Interviewer: How does a small protein hold on to a surface where greasy and charged side chains sit side by side? That is the problem at this site on an NTP pyrophosphatase, a non-canonical NTP hydrolase from Actinomycetes.

The target sequence is: MDIEELSERLEKISVRYGELLDFERDADWFLLKLQEELGELTQAYLQHTGRARTKGQTAEQIRDTLHQEFADVFCQLLLLARQHNVDLPGEIERKWLVREV

The starting minibinder, 94 residues long, is: MLEEQRRVLREAERLLDSGDLGEADAREALYAAADVTAAVLRDLGESLDGSYNRSQARRKIENLDYGDRAAVKDLLRRRFNAVSYAESLVRASQ

Modelled complex:
């Protein structure tokens, strides 16, 4: 699945959730939700490295939560990028992949 | 807990339609349903819960024109649908 196809599928899911749960994806929603998901990833990271309370979770549960928070951050980043018409593969090509030897 | 919120919202809509729903009762029903929905979504680990979505919901309730019956009815129905969808997520997780 390429990034553009994933972005389109995530957009449809996010629009439907806004309708079903009655939240509006206003201009600030995309950035602030991304920031919120990054905060959850940060908390999961701190639990995984032993720097925060685990609240009775097993090491496996903490790892699974960490993995899930990576997905949440990435999906929310794709939604934000889509709102700004960012061609992520093209920007990655220009900024990173051109540096391959 | 979600079933009770649906009943409360249906009763609020019924009272609105008969002219018997006061602003305080409407606001209380909307806040309670929003709070219960957020708590359930948080317990499910849903990424759809969060402080921004909750703040947005609260601002809609705070800023609602309670003298506009169509607007009050629309928000009551939207909240009813959100409660119902959250309940469907609970059932799918079992």

Designer: Covering nonpolar groups is generally favorable, but polar groups stripped of water need new partners. Here the target's helices present Tyr17, Leu20, Leu21, Trp29 and Leu32 along with Lys33 and Glu36, while a loop places Phe23 among the acidic Asp22, Glu24 and Asp26. The binder meets them mainly with its third and fourth helices.

All structures and changes in binding here are computed, not measured. Each mutant is compared with the template, meaning the best design so far.

Interviewer: What does Q56R do in the binder's third helix?

Designer: Predicted binding is unchanged. Gln56 rests against target Glu24 and hydrogen-bonds to its backbone, whereas arginine forms a salt bridge with target Asp26. Elsewhere the binder gains contact with target Tyr17 but loses hydrogen bonds to Asp26 and Lys33. It looks like an even trade, and the template keeps glutamine.

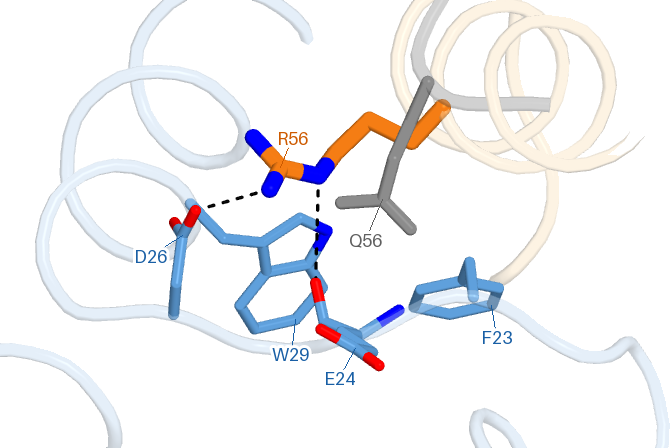
Q56R near target Glu24 and Asp26, with the old side chain in gray, the new one in orange and target residues in blue. In every panel, a dashed line is a polar contact in that particular model; the text counts only contacts that most of the models share.

Interviewer: And A82Y, in the fourth helix?

Designer: That mutant is a poorer predicted binder. Ala82 sits against target Leu21. Tyrosine also reaches Leu20 and Asp22, hydrogen-bonding to the latter, but the binder shifts, loses backbone hydrogen bonds to target Lys33 and brings its own Glu46 near the like-charged target Glu36. The ring may be too bulky to fit without disturbing the rest.

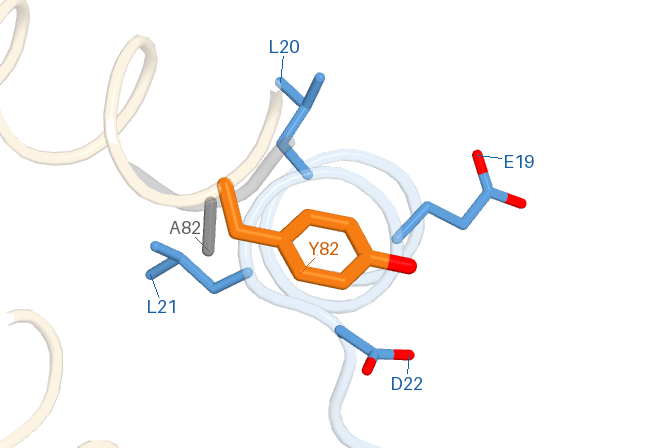
A82Y beside target Leu20, Leu21 and Asp22.

Interviewer: How does S51N fare?

Designer: It is predicted to be harmless, with no gain, so serine stays. This third-helix residue hydrogen-bonds to target Glu36 through its own backbone, which asparagine can do equally well.

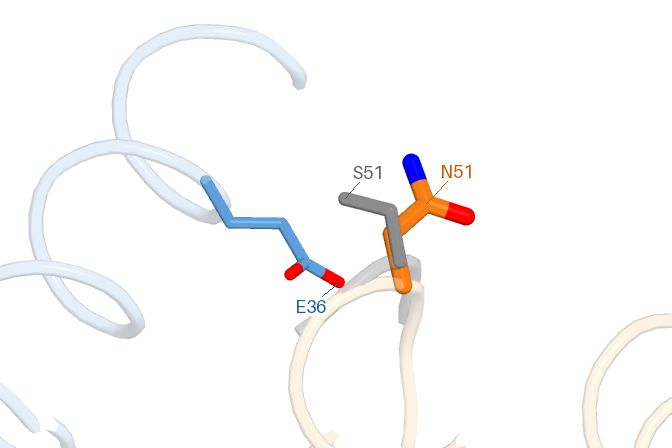
S51N with target Glu36.

Interviewer: What about N53D, further along that helix?

Designer: Predicted affinity decreases. Asn53 lies against target Phe23 and hydrogen-bonds to Trp29. The mutant cannot be placed reliably on the target, so its contacts are unknown. Aspartate has nearly the same shape, which suggests that the cost comes from putting a charge against aromatic rings, near an already acidic loop.

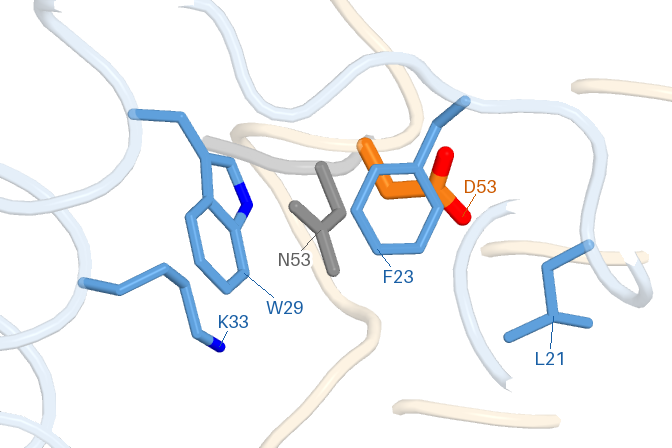
N53D among target Leu21, Phe23, Trp29 and Lys33.

Interviewer: What happens with R78V?

Designer: Predicted binding is reduced. Arg78 extends from the fourth helix to lie along target Asp22 and form a salt bridge with it. Valine has neither the reach nor the charge, a likely explanation, although the mutant's position on the target is uncertain.

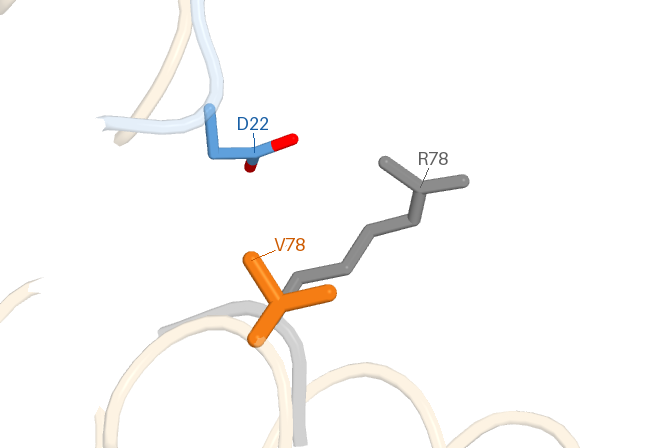
R78V with target Asp22.

Interviewer: And S47N together with N81F?

Designer: The pair is predicted to be very harmful. In the template, the backbone of Ser47 in the third helix hydrogen-bonds to target Lys33, while Asn81 in the fourth only grazes target Leu20. There is no dependable model of the new complex, and the loss cannot be assigned to either edit alone.

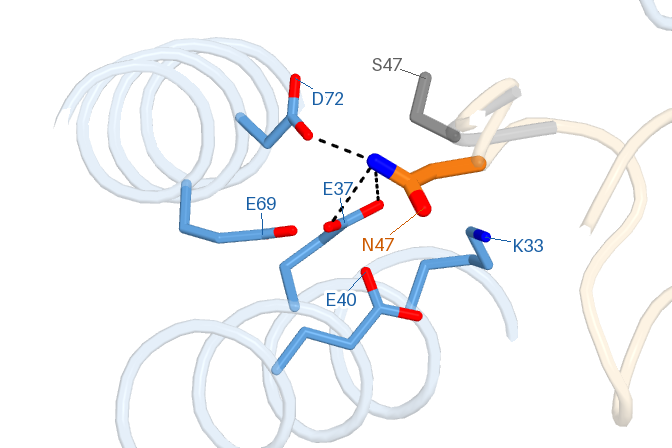
S47N, one edit of the pair, with target Lys33, Glu37 and Glu40.

Interviewer: Back at binder position 82, what does A82S do?

Designer: It leaves predicted binding unchanged. Serine keeps the contact with target Leu21 and adds hydrogen bonds to the backbones of Leu20 and Leu21, which may only repay the cost of taking its hydroxyl out of water. Alongside the tyrosine result, this suggests that small size is what matters. Alanine stays.

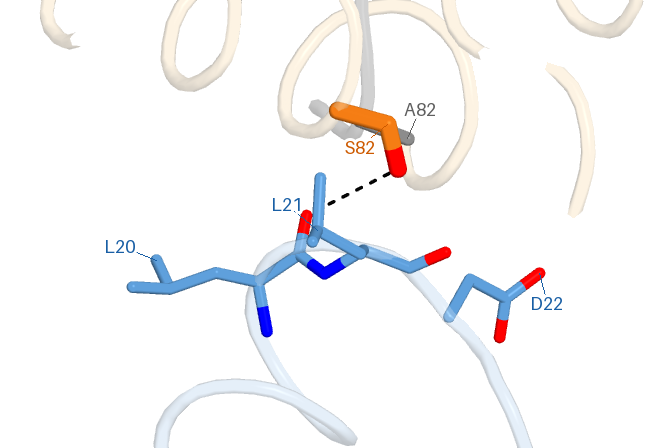
A82S beside target Leu20, Leu21 and Asp22.

Interviewer: What about R79Q, also in the fourth helix?

Designer: Predicted affinity decreases. Arg79 only brushes target Leu21 and Asp22, and the mutant has no well-defined placement, so direct contacts do not explain this. Losing a positive charge near the acidic loop is one possibility.

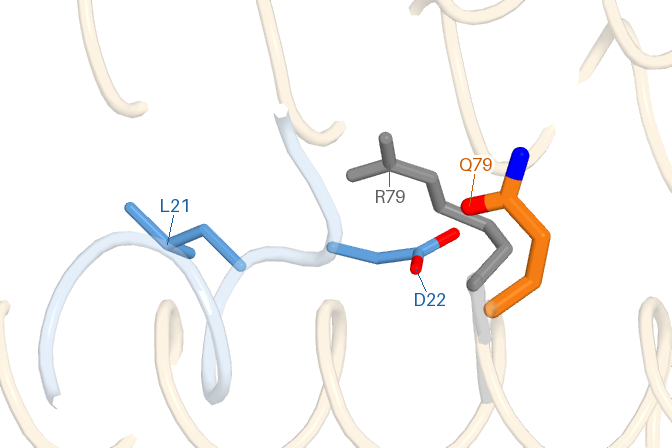
R79Q near target Leu21 and Asp22.

Interviewer: How does K60R compare with the template?

Designer: It is a poorer predicted binder. Lys60, in the third helix, forms a salt bridge with target Asp22, hydrogen-bonds to that residue's backbone and leans on Glu24. Arginine keeps the charge, but its broad, flat tip may not fit where lysine's compact amino group does. The modelled complex is too uncertain to confirm that.

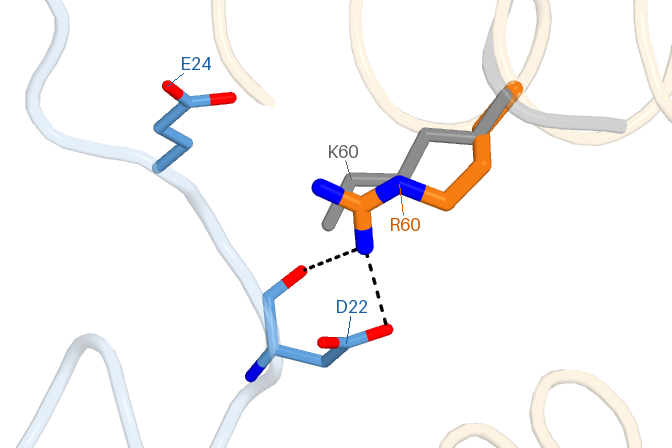
K60R with target Asp22 and Glu24.

Interviewer: And R78N?

Designer: Predicted binding is greatly reduced, and no clear docking arrangement emerges. Asparagine is polar, but like valine it is short and neutral, so it cannot replace the salt bridge to target Asp22. Both edits point to a need for arginine's length and charge.

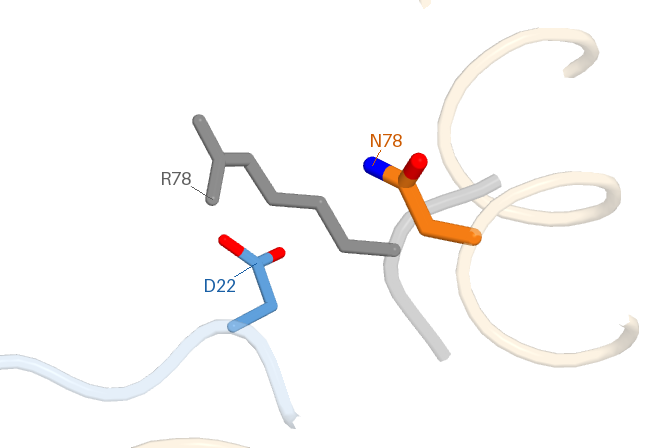
R78N with target Asp22.

Interviewer: What does K60E do?

Designer: Predicted affinity decreases sharply. The edit removes lysine's salt bridge and would set a negative charge beside target Asp22 and Glu24. Repulsion is a reasonable inference, though the mutant cannot be positioned with confidence. The starting design is still the template.

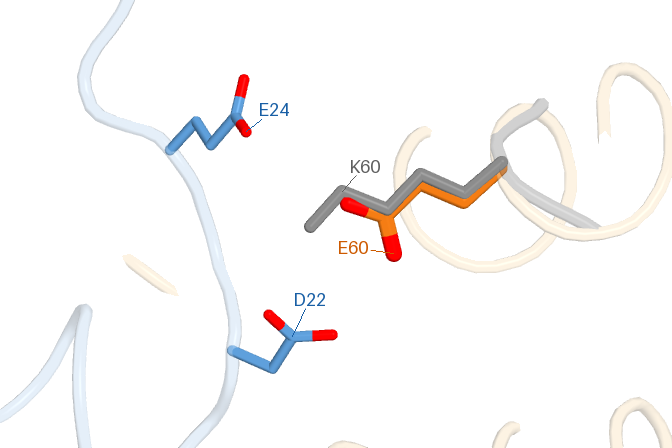
K60E laid onto the earlier design's pose, with target Asp22 and Glu24.

Interviewer: What about E46R combined with Y52W?

Designer: Predicted binding is greatly improved, and this mutant becomes the template. Glu46, in a binder loop, has no steady partner, whereas arginine lies against target Tyr17 and hydrogen-bonds to it. In the third helix, Tyr52 touches target Trp29 and Leu32 and hydrogen-bonds to Asp26. Tryptophan keeps those interactions and spreads over Phe23, Asp26 and Asp28 too. A larger ring system that still donates a hydrogen bond seems well suited to this mixed surface.

The binder also shifts. Its Leu48 leaves target Tyr17 for Trp29, Leu32 and Lys33, and the backbone hydrogen bonds to Lys33 disappear. Since the edits arrive together, neither can take the credit alone.

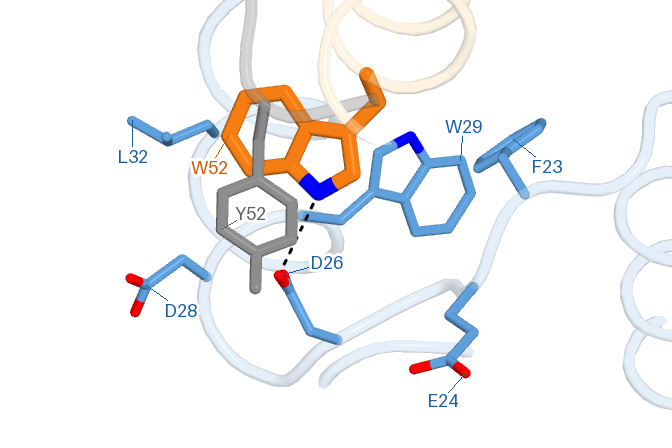
Y52W with the old binder laid onto the new pose, among target Phe23, Asp26, Asp28, Trp29 and Leu32.

Interviewer: On that template, how does D49E fare?

Designer: It is predicted to be harmful. Asp49, in the third helix, now hydrogen-bonds to target Tyr17 and Trp29, touches Phe23 and forms a salt bridge with Lys33. Glutamate retains the Tyr17 bond and the salt bridge, but loses the Trp29 bond and the Phe23 contact, and approaches the negative target Glu36. Binder Leu48 also parts from Trp29. The extra methylene apparently overshoots, so aspartate stays.

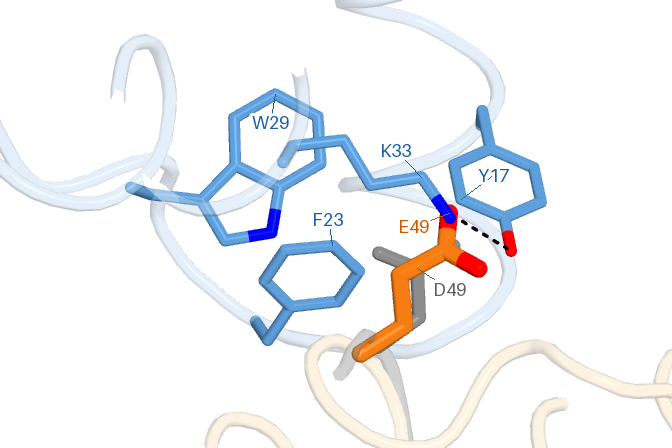
D49E among target Tyr17, Phe23, Trp29 and Lys33.

Interviewer: And S51I?

Designer: Predicted affinity increases, and the edit is carried forward. In this pose neither serine nor isoleucine makes lasting contact with the target, so local contacts do not explain the gain. Binder Arg79 does acquire a hydrogen bond to the backbone of target Asp22, and the effect may be indirect.

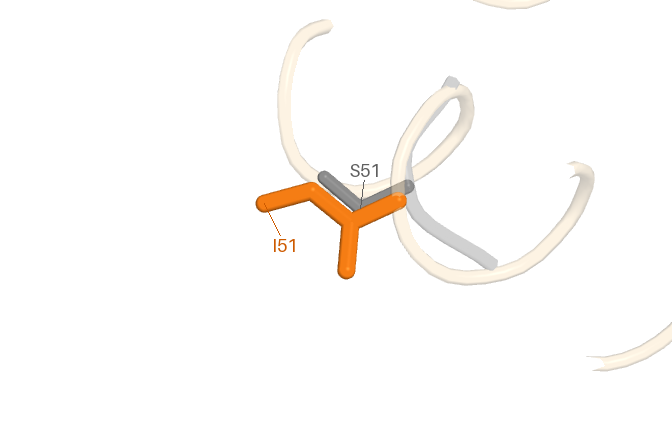
S51I, with no target residue close enough to be drawn.

Interviewer: What happens with N53V?

Designer: This mutant is a much better predicted binder and becomes the template. Before the edit, Asn53 hydrogen-bonds to the backbone of target Leu21. Valine gives that up and nestles against Phe23, while binder Arg79 trades its hydrogen bond to the Asp22 backbone for close packing with that residue. Together with the earlier aspartate result, this suggests that the spot beside Phe23 favors a nonpolar side chain.

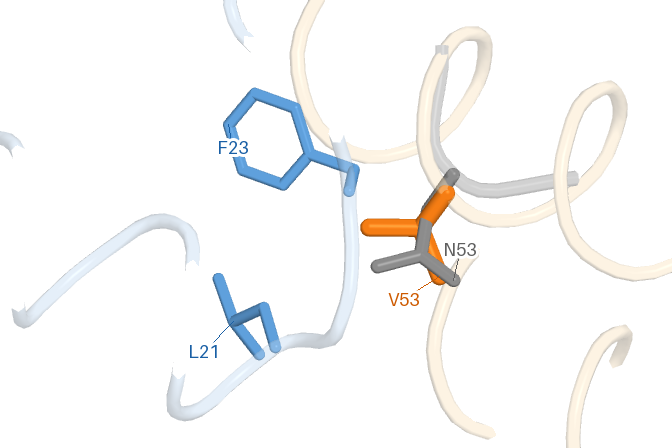
N53V beside target Leu21 and Phe23.

Interviewer: What does N81Y do?

Designer: Predicted binding is unchanged, and asparagine stays. Either side chain only skims target Leu20, so the ring seems to find little to cover. This does not settle the earlier pair containing N81F, since both the side chain and the template differ.

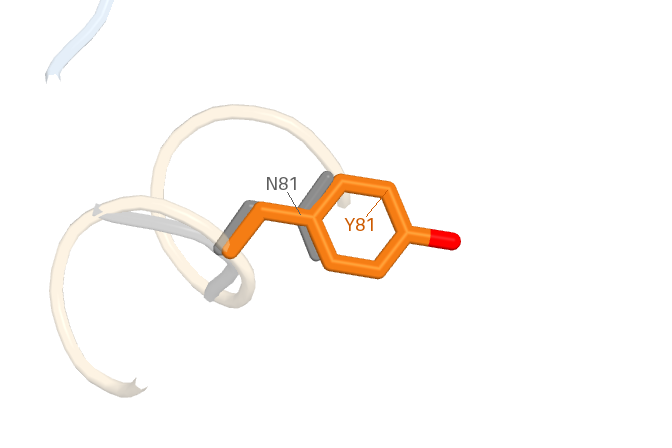
N81Y, with no target residue near enough to be shown.

Interviewer: And R79Q on the current template?

Designer: Here it is predicted to be harmless, though it is not adopted. Arg79 lies against target Asp22 and forms a salt bridge, while glutamine hardly reaches it. The same edit reduces predicted binding in the starting design, where arginine makes less contact, so contacts alone are a poor guide. Perhaps the remodelled interface can better spare the charge.

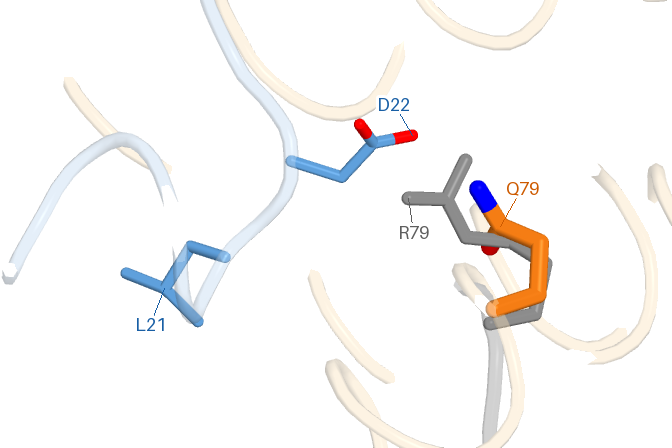
R79Q with target Leu21 and Asp22.

Interviewer: Which design ranks best overall?

Designer: The one carrying E46R, S51I, Y52W and N53V. It is a far better predicted binder than the start, with a confidently modelled interface.

Its sequence is: MLEEQRRVLREAERLLDSGDLGEADAREALYAAADVTAAVLRDLGRSLDGIWVRSQARRKIENLDYGDRAAVKDLLRRRFNAVSYAESLVRASQ

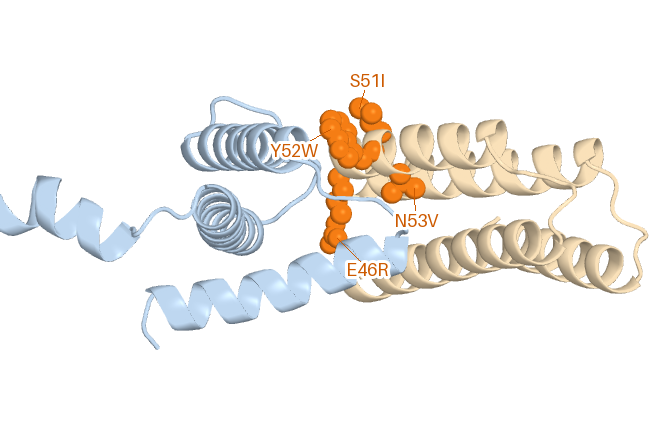
The whole final complex, with the target in pale blue, the binder in pale orange and the side chains that differ from the start as orange spheres.

Interviewer: So what does this target want from a binder?

Designer: The predictions favor nonpolar cover for target Phe23, Trp29 and Leu32, supplied by binder Leu48, a broad aromatic at 52 and valine at 53. Trp52 is supported only together with Arg46, which meets target Tyr17. The short acid Asp49 supplies polar partners for target Tyr17, Trp29 and Lys33. Around target Leu21, a small residue at binder position 82 fits alongside Leu41 and Tyr85, which make contact but are never varied. Ile51 is favored for reasons that remain unclear.

They also favor positive charge facing target Asp22, specifically lysine at binder position 60 and arginine at 78, while the value of Arg79 depends on the template. They disfavor an acid at 53 or 60, a longer acid at 49, a short neutral side chain at 78 and a bulky ring at 82.